Designing a minibinder against a LOB domain-containing protein

The surface this binder covers is mostly helical, a long stretch of leucine, isoleucine and valine side chains interspersed with tyrosines and charged groups. It belongs to a LOB domain-containing protein from Pentapetalae, and our 63-residue minibinder meets it with two helices and their connecting loop. All structures and binding effects described here are computed predictions, not measurements.

Target sequence: MSNPTSSRCAACKYLRRRCPQDCICSPYFPSNDPQRFAYVHKIYGASNVGKLLQQLPERARFEAVESLYYEALCRIQDPVYGCAGIVSWLQQQIHDVESEIAKTRAEITITK

Starting binder: MSKKSKKKKIKKLKKKKKEIKKELEKIYLALEIDKNFFGGTEFFDENSQKLLIKTKKIIEKLD

Structure prediction before any mutation:
Amino acid sequence: MSNPTSSRCAACKYLRRRCPQDCICSPYFPSNDPQRFAYVHKIYGASNVGKLLQQLPERARFEAVESLYYEALCRIQDPVYGCAGIVSWLQQQIHDVESEIAKTRAEITITK
Amino acid sequence: MSKKSKKKKIKKLKKKKKEIKKELEKIYLALEIDKNFFGGTEFFDENSQKLLIKTKKIIEKLD
């Protein structure tokens, strides 16, 4: 069983600092997922993550961090195109799927 | 390939299209969060705005 109240969160572990009980990062960067903070820090920096969290009501913070993590992953995997490459690839996948559906529907009509 | 098999294939393709829409919705949300919190900074530029608009249009066409 983990001991999260006595452990530094992933953000404080990565930054090598004390993790207070009321750490703003702690709920969103758990110690069992160190890559989550590492990626977000690499792209945005700890200062920007802290500013985001401070500006948000608590109920919105988790989703915002999820979004930053997703975008950080995109930029790490594709530094030139980030999410733009993924969007274009998904658009092509949609086109291919719709073409195959149309073709298959036509084949049903011909088969009788 | 039988008529029944072709209808099953269409069902699988529609499932894949739904999964693609969900992935695009995740990307759209990420871009919208970036705009709201980093708009006017180096983390959300004109290309980011174009991508946000493009992503929304693709999603709308899938309805």

Each mutant is made from, and compared with, the parent sequence, meaning the best design so far. Replacements are always in the binder.

1. Is complex formation favoured or disfavoured by Ile10 to Val, Phe43 to Tyr and Leu62 to Tyr? Neither, the prediction says. In the first helix, the shorter Val10 keeps the target's Thr104 but loses Arg105, and in the loop Tyr43 leaves the target's Tyr44. In the second helix, Tyr62 reaches beyond the target's Ile94 to His95 and Glu98, so gains may offset losses.

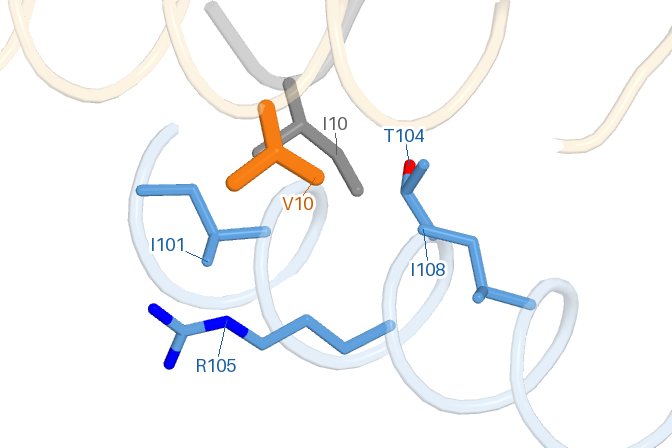
Ile10 to Val near the target's Thr104 and Arg105, with the old side chain gray, the new one orange and target residues blue. Only one of the repeated predictions is pictured each time, with dashes for its possible hydrogen bonds; the discussion ignores those that don't recur across predictions.

2. If we changed Ile27 to Leu, would binding suffer? No, it is expected to hold steady. This first-helix position stays against the target's Tyr70 and trades Val87 for Cys83 and Ile86, apparently an even exchange of nonpolar neighbours.

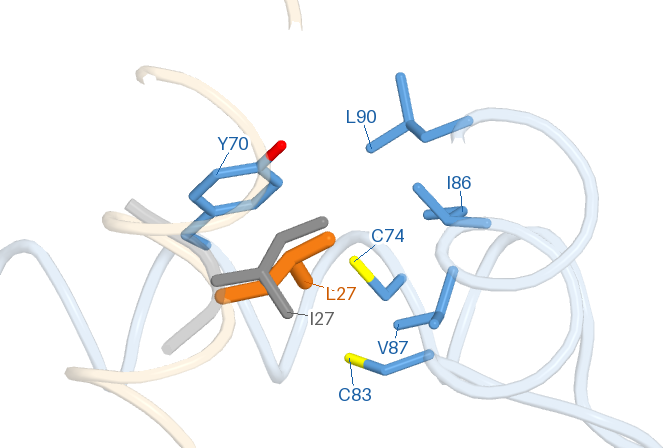
Ile27 to Leu among the target's Tyr70, Cys83, Ile86 and Val87.

3. Will the target be bound less tightly after Lys16 to Ser? No, about equally tightly in the model. The lysine lies against the target's Val97, whereas the short serine finds no lasting partner, which suggests that this contact contributes little.

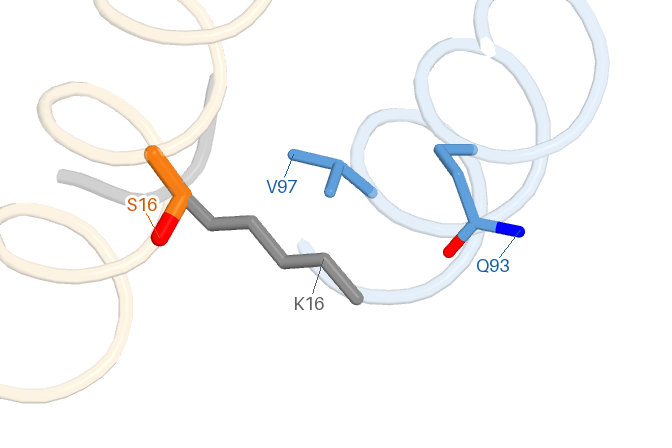
Lys16 to Ser near the target's Gln93 and Val97.

4. Rank Lys14 to Ile against the parent sequence: which binds more strongly? Neither; they are predicted to be equivalent. Removing a positive charge beside the target's Arg105 should ease repulsion, but the isoleucine only grazes that arginine and Ile101, and no benefit shows.

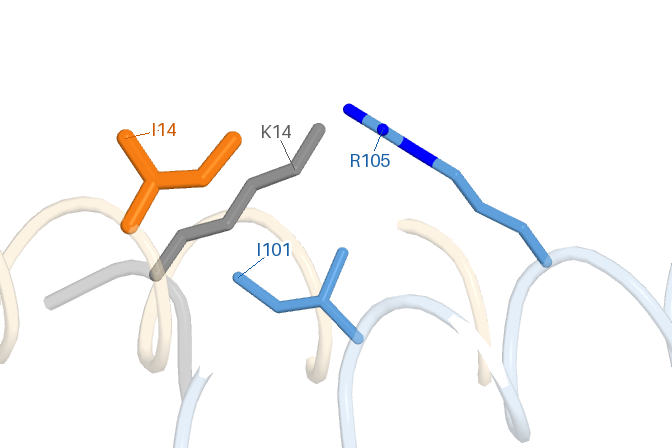
Lys14 to Ile beside the target's Ile101 and Arg105.

5. Do Lys16 to Leu, Asp34 to Gln and Ser48 to Gly favour or disfavour the complex? Neither; computed binding is essentially unaffected. Late in the first helix, Gln34 removes a negative charge near the target's Glu71 and hydrogen bonds to its Tyr44, sensible chemistry that brings this mutant no net gain. Leu16 keeps the target's Val97, and binder position 48 has no steady partner either way.

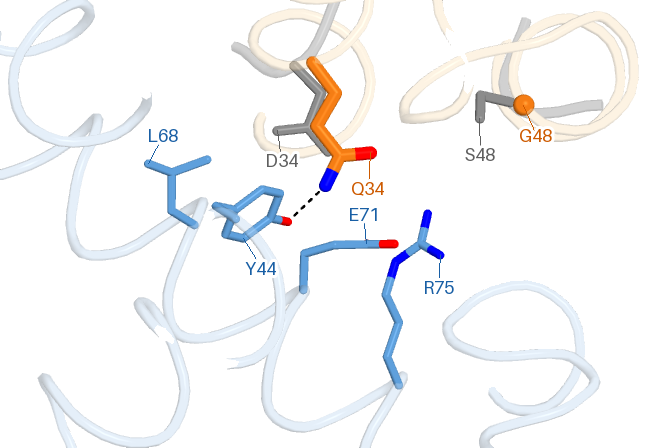
Asp34 to Gln and Ser48 to Gly, with the target's Tyr44, Glu71 and Arg75.

6. Would binding suffer with Leu24 to Ile, Ala30 to Tyr and Ile58 to Thr? No, it is predicted to hold. The large Tyr30 spreads over the target's Glu66, Ser67 and Tyr70, while Ile24 loses the target's Val87 and Thr58 its Gln91. The binder also shifts position, seemingly redistributing contact without improving it.

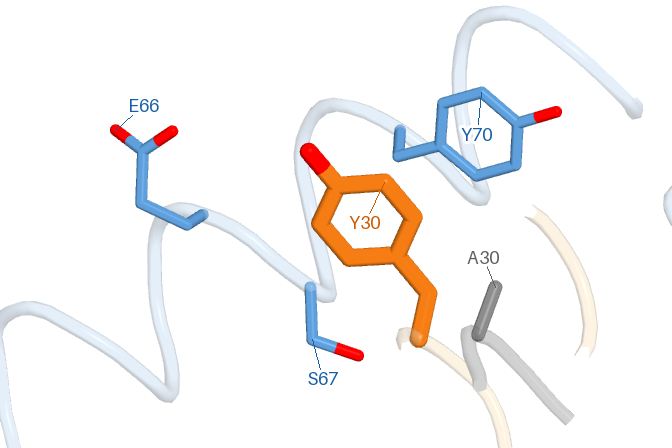
Ala30 to Tyr beside the target's Glu66, Ser67 and Tyr70.

7. Will Ile20 to Met loosen the hold on the target? No, the modelled hold is much the same. The flexible methionine keeps the target's Leu90, Gln93 and Ile94 and adds Val97. Perhaps isoleucine already covers this largely nonpolar patch well enough.

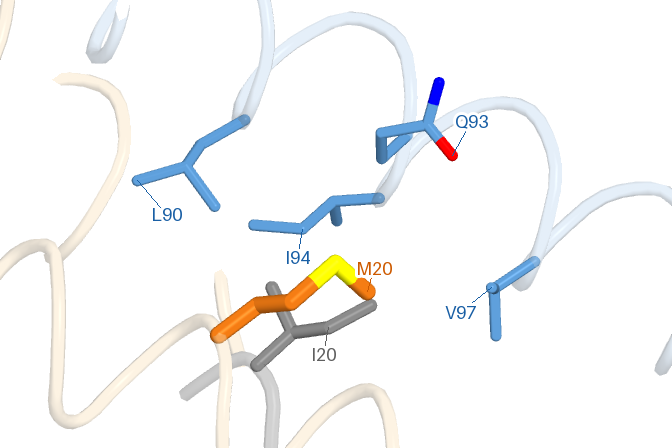
Ile20 to Met among the target's Leu90, Gln93, Ile94 and Val97.

8. Which binds more strongly, the parent sequence or a mutant with Lys6 to Leu, Lys16 to Phe and Ile58 to His? The predictions look equivalent. Leu6 retains the target's Thr104, Glu107 and Ile108, and Phe16 its Val97. His58 adds a hydrogen bond to the target's Gln91, which may merely replace one to water.

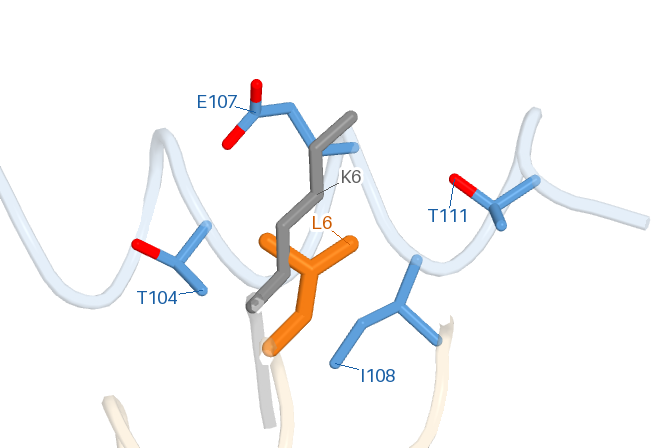
Lys6 to Leu near the target's Thr104, Glu107 and Ile108.

9. Is the complex favoured or disfavoured by Lys9 to Tyr, Lys14 to Glu and Thr55 to Ile? Neither, as computed. Glu14 turns repulsion from the target's Arg105 into a salt bridge, but Tyr9 exchanges a salt bridge with the target's Glu100 for a hydrogen bond. These may cancel, even with Ile55 settling against the target's Val87.

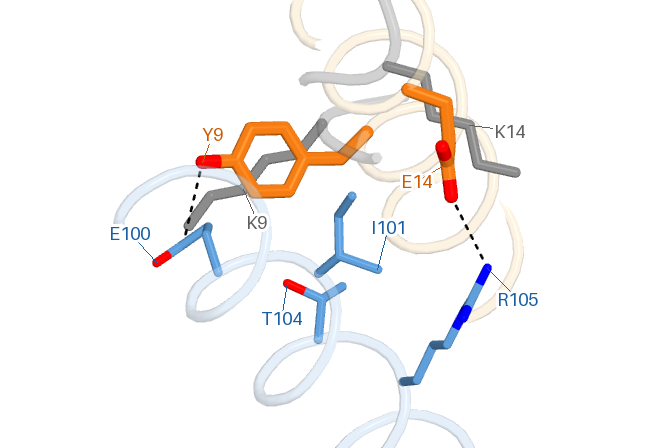
Lys9 to Tyr and Lys14 to Glu, with the target's Glu100, Ile101 and Arg105.

10. If we changed Ile33 to Val, Lys35 to Phe and Phe43 to Pro, would binding suffer? No, it is expected to stay level, so the starting design remains the parent sequence. Val33 touches the target's Leu52 and Leu68 in place of Ala64, and Phe35 finds no partner. Pro43 rests on the target's Ile43 and Tyr44 and keeps the backbone hydrogen bond to its Arg75, so that bond needs no aromatic ring.

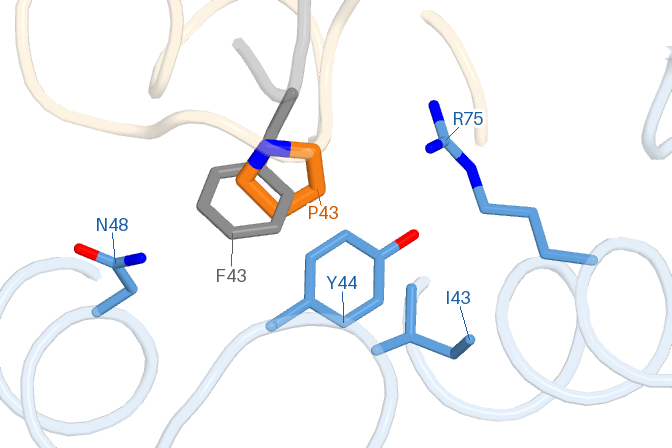
Phe43 to Pro near the target's Ile43, Tyr44 and Arg75.

11. Will the target be bound less tightly after Lys6 to Ser, Lys16 to Phe and Asp34 to Glu? No, more tightly by prediction, and all three are carried forward. One carbon longer than aspartate, Glu34 hydrogen bonds to the target's Tyr44 and forms a salt bridge with its Arg75, though Glu71 remains close. Ser6 keeps only the target's Ile108, and Phe16 covers its Val97, as in the neutral eighth mutant. Glu34 is thus a plausible cause, but no mutant isolates it.

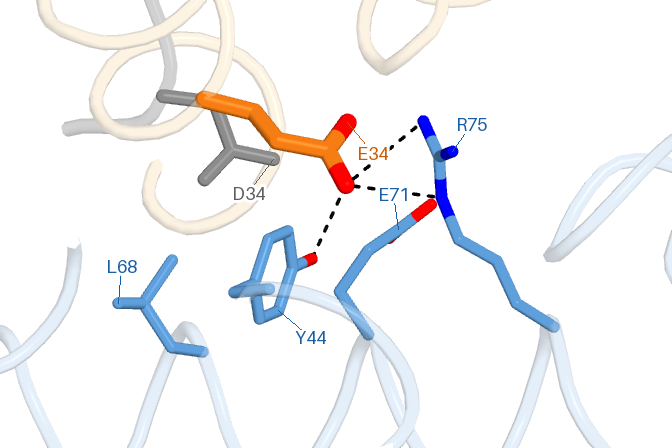
Asp34 to Glu among the target's Tyr44, Glu71 and Arg75.

12. Rank Phe37 to Tyr against this new parent sequence: which binds more strongly? The mutant is predicted to be stronger, and it becomes the parent sequence. At the end of the first helix, both rings lie against the target's Leu52, Gln55 and Leu56, so these contacts do not explain the gain. The hydroxyl may suit a partly polar edge. Elsewhere, the binder's Lys26 gains contact with the target's Ser67 and Tyr70, including a backbone hydrogen bond to the serine, which may also help.

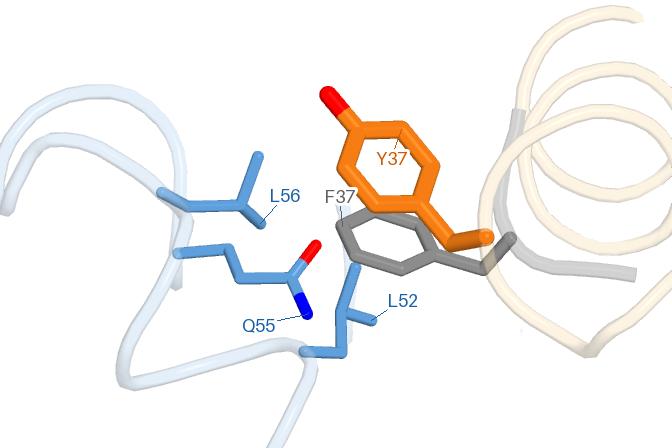
Phe37 to Tyr beside the target's Leu52, Gln55 and Leu56.

13. Is complex formation favoured or disfavoured by Lys14 to Ala, Glu23 to Lys and Ala30 to Val? Disfavoured, in the model. Lys23 loses glutamate's hydrogen bond to the target's Tyr70, the branched Val30 moves against that ring, and the binder's Lys26 parts from the target's Ser67. Ala14 hardly reaches the target. The trouble probably lies around Tyr70, though size alone at binder position 30 is a poor explanation, since tyrosine was tolerated there.

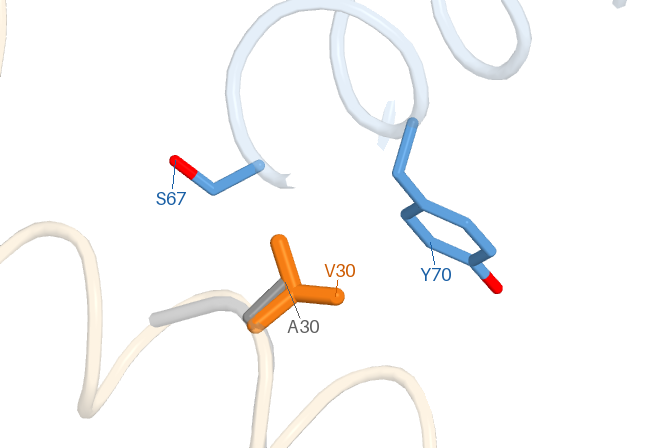
Ala30 to Val near the target's Ser67 and Tyr70, with the old binder laid onto the new pose.

14. Would binding suffer with Leu13 to Val, Leu24 to Phe and Phe43 to Tyr? Yes, it is predicted to. The smaller Val13 loses the target's Glu100, Phe24 extends to its Gln91, and the binder's Lys54 switches its hydrogen bond from the target's Ser88 to Gln91. Tyr43 gains hydrogen bonds to the target's Asn48 and Tyr44 backbone, and it appeared earlier in a neutral mutant. Suspicion therefore leans toward the two helix replacements.

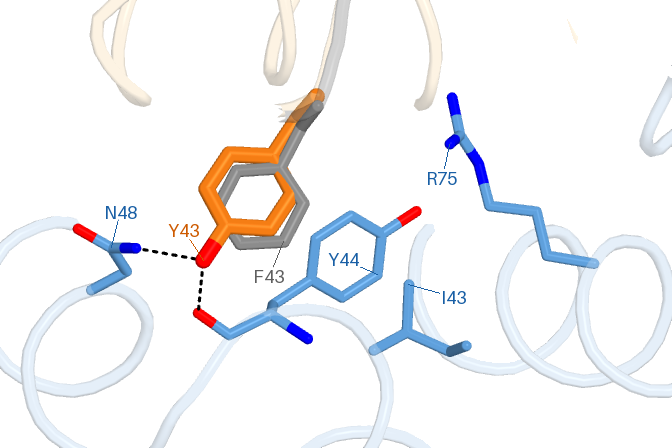
Phe43 to Tyr near the target's Tyr44, Asn48 and Arg75.

15. Will the target be held less tightly after Leu29 to Lys, Asn36 to Asp and Tyr37 to Val? Yes, far less tightly, by computation. Val37 keeps the target's Leu52 but falls short of Gln55 and Leu56. Lys29 gains a salt bridge to the target's Glu63 but leaves Ser67, the binder's Lys26 loses its contacts, and Asp36 has none. Losing the ring likely matters, although this mutant cannot apportion the damage.

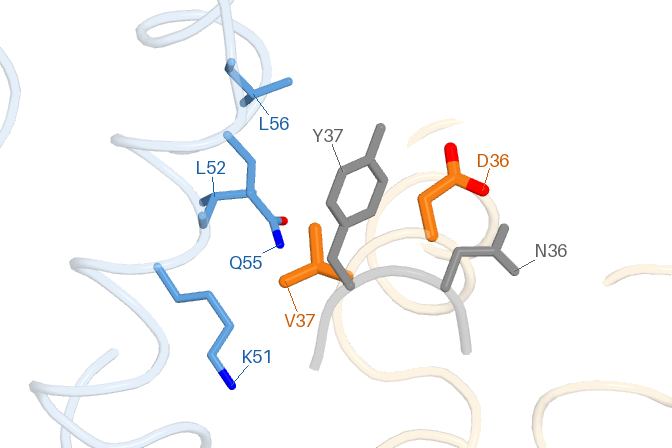
Tyr37 to Val and Asn36 to Asp, with the target's Leu52, Gln55 and Leu56.

16. Set Lys18 to Glu, Glu34 to Asp and Phe43 to Leu against the parent sequence: which binds more strongly? The parent sequence, as modelled. Asp34 still pairs with the target's Arg75 but no longer reaches its Tyr44, hinting that charge alone is not enough. Leu43 keeps the old contacts and adds the target's Ile43, and Glu18 has no steady partner, but either could share the blame.

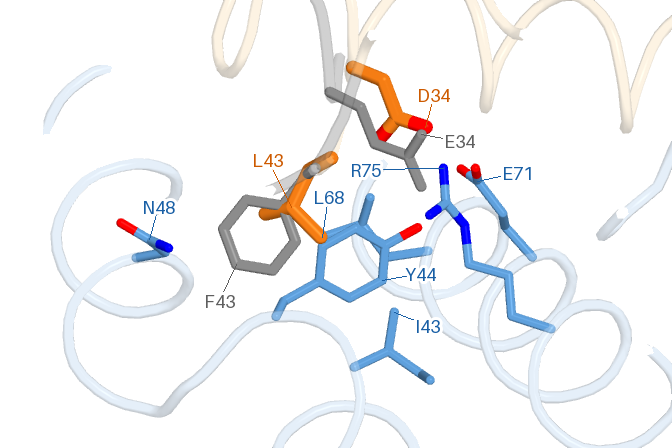
Glu34 to Asp and Phe43 to Leu, with the target's Ile43, Tyr44 and Arg75.

17. Is the complex favoured or disfavoured by Phe43 to His? Disfavoured, the prediction says. Histidine preserves the contacts with the target's Tyr44 and Arg75 and even hydrogen bonds to its Ile43 backbone, so the contacts do not explain the loss. Possibly this smaller, more polar ring pays more to shed water than it recovers.

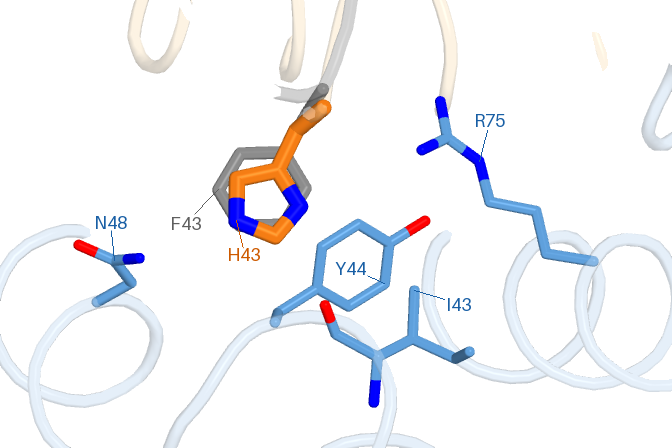
Phe43 to His near the target's Ile43, Tyr44 and Arg75.

The best design overall is the twelfth mutant, carrying Lys6 to Ser, Lys16 to Phe, Asp34 to Glu and Phe37 to Tyr. It is predicted to bind far better than the start, with a confidently modelled interface.

Final binder: MSKKSSKKKIKKLKKFKKEIKKELEKIYLALEIEKNYFGGTEFFDENSQKLLIKTKKIIEKLD

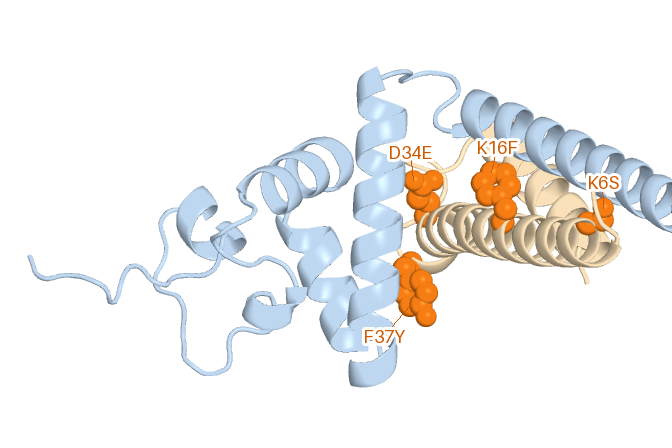
The final complex, with the target pale blue, the binder pale orange and side chains that differ from the start as orange spheres.

So what does this target want? The predictions most clearly favour tyrosine at binder position 37, against the target's Leu52, Gln55 and Leu56. Less certainly, they favour glutamate at 34, the only residue tried there that bonds to both the target's Tyr44 and its Arg75. Phenylalanine suits binder position 43. The binder's Leu13, Ile20, Leu24, Ile27 and Leu51 form a nonpolar seam along the target from Cys83 to Ile101, with similar side chains tolerated at 20 and 27, while its Glu23 supplies a hydrogen bond to the target's Tyr70. Binder positions 14 and 16 seem permissive.

The predictions argue against histidine at binder position 43 and, from combined replacements only, against shortening 13, 34 or 37, enlarging 24 or reversing the charge at 23. Nor do they reliably reward an added hydrogen bond or salt bridge, so weigh each against what the replacement gives up.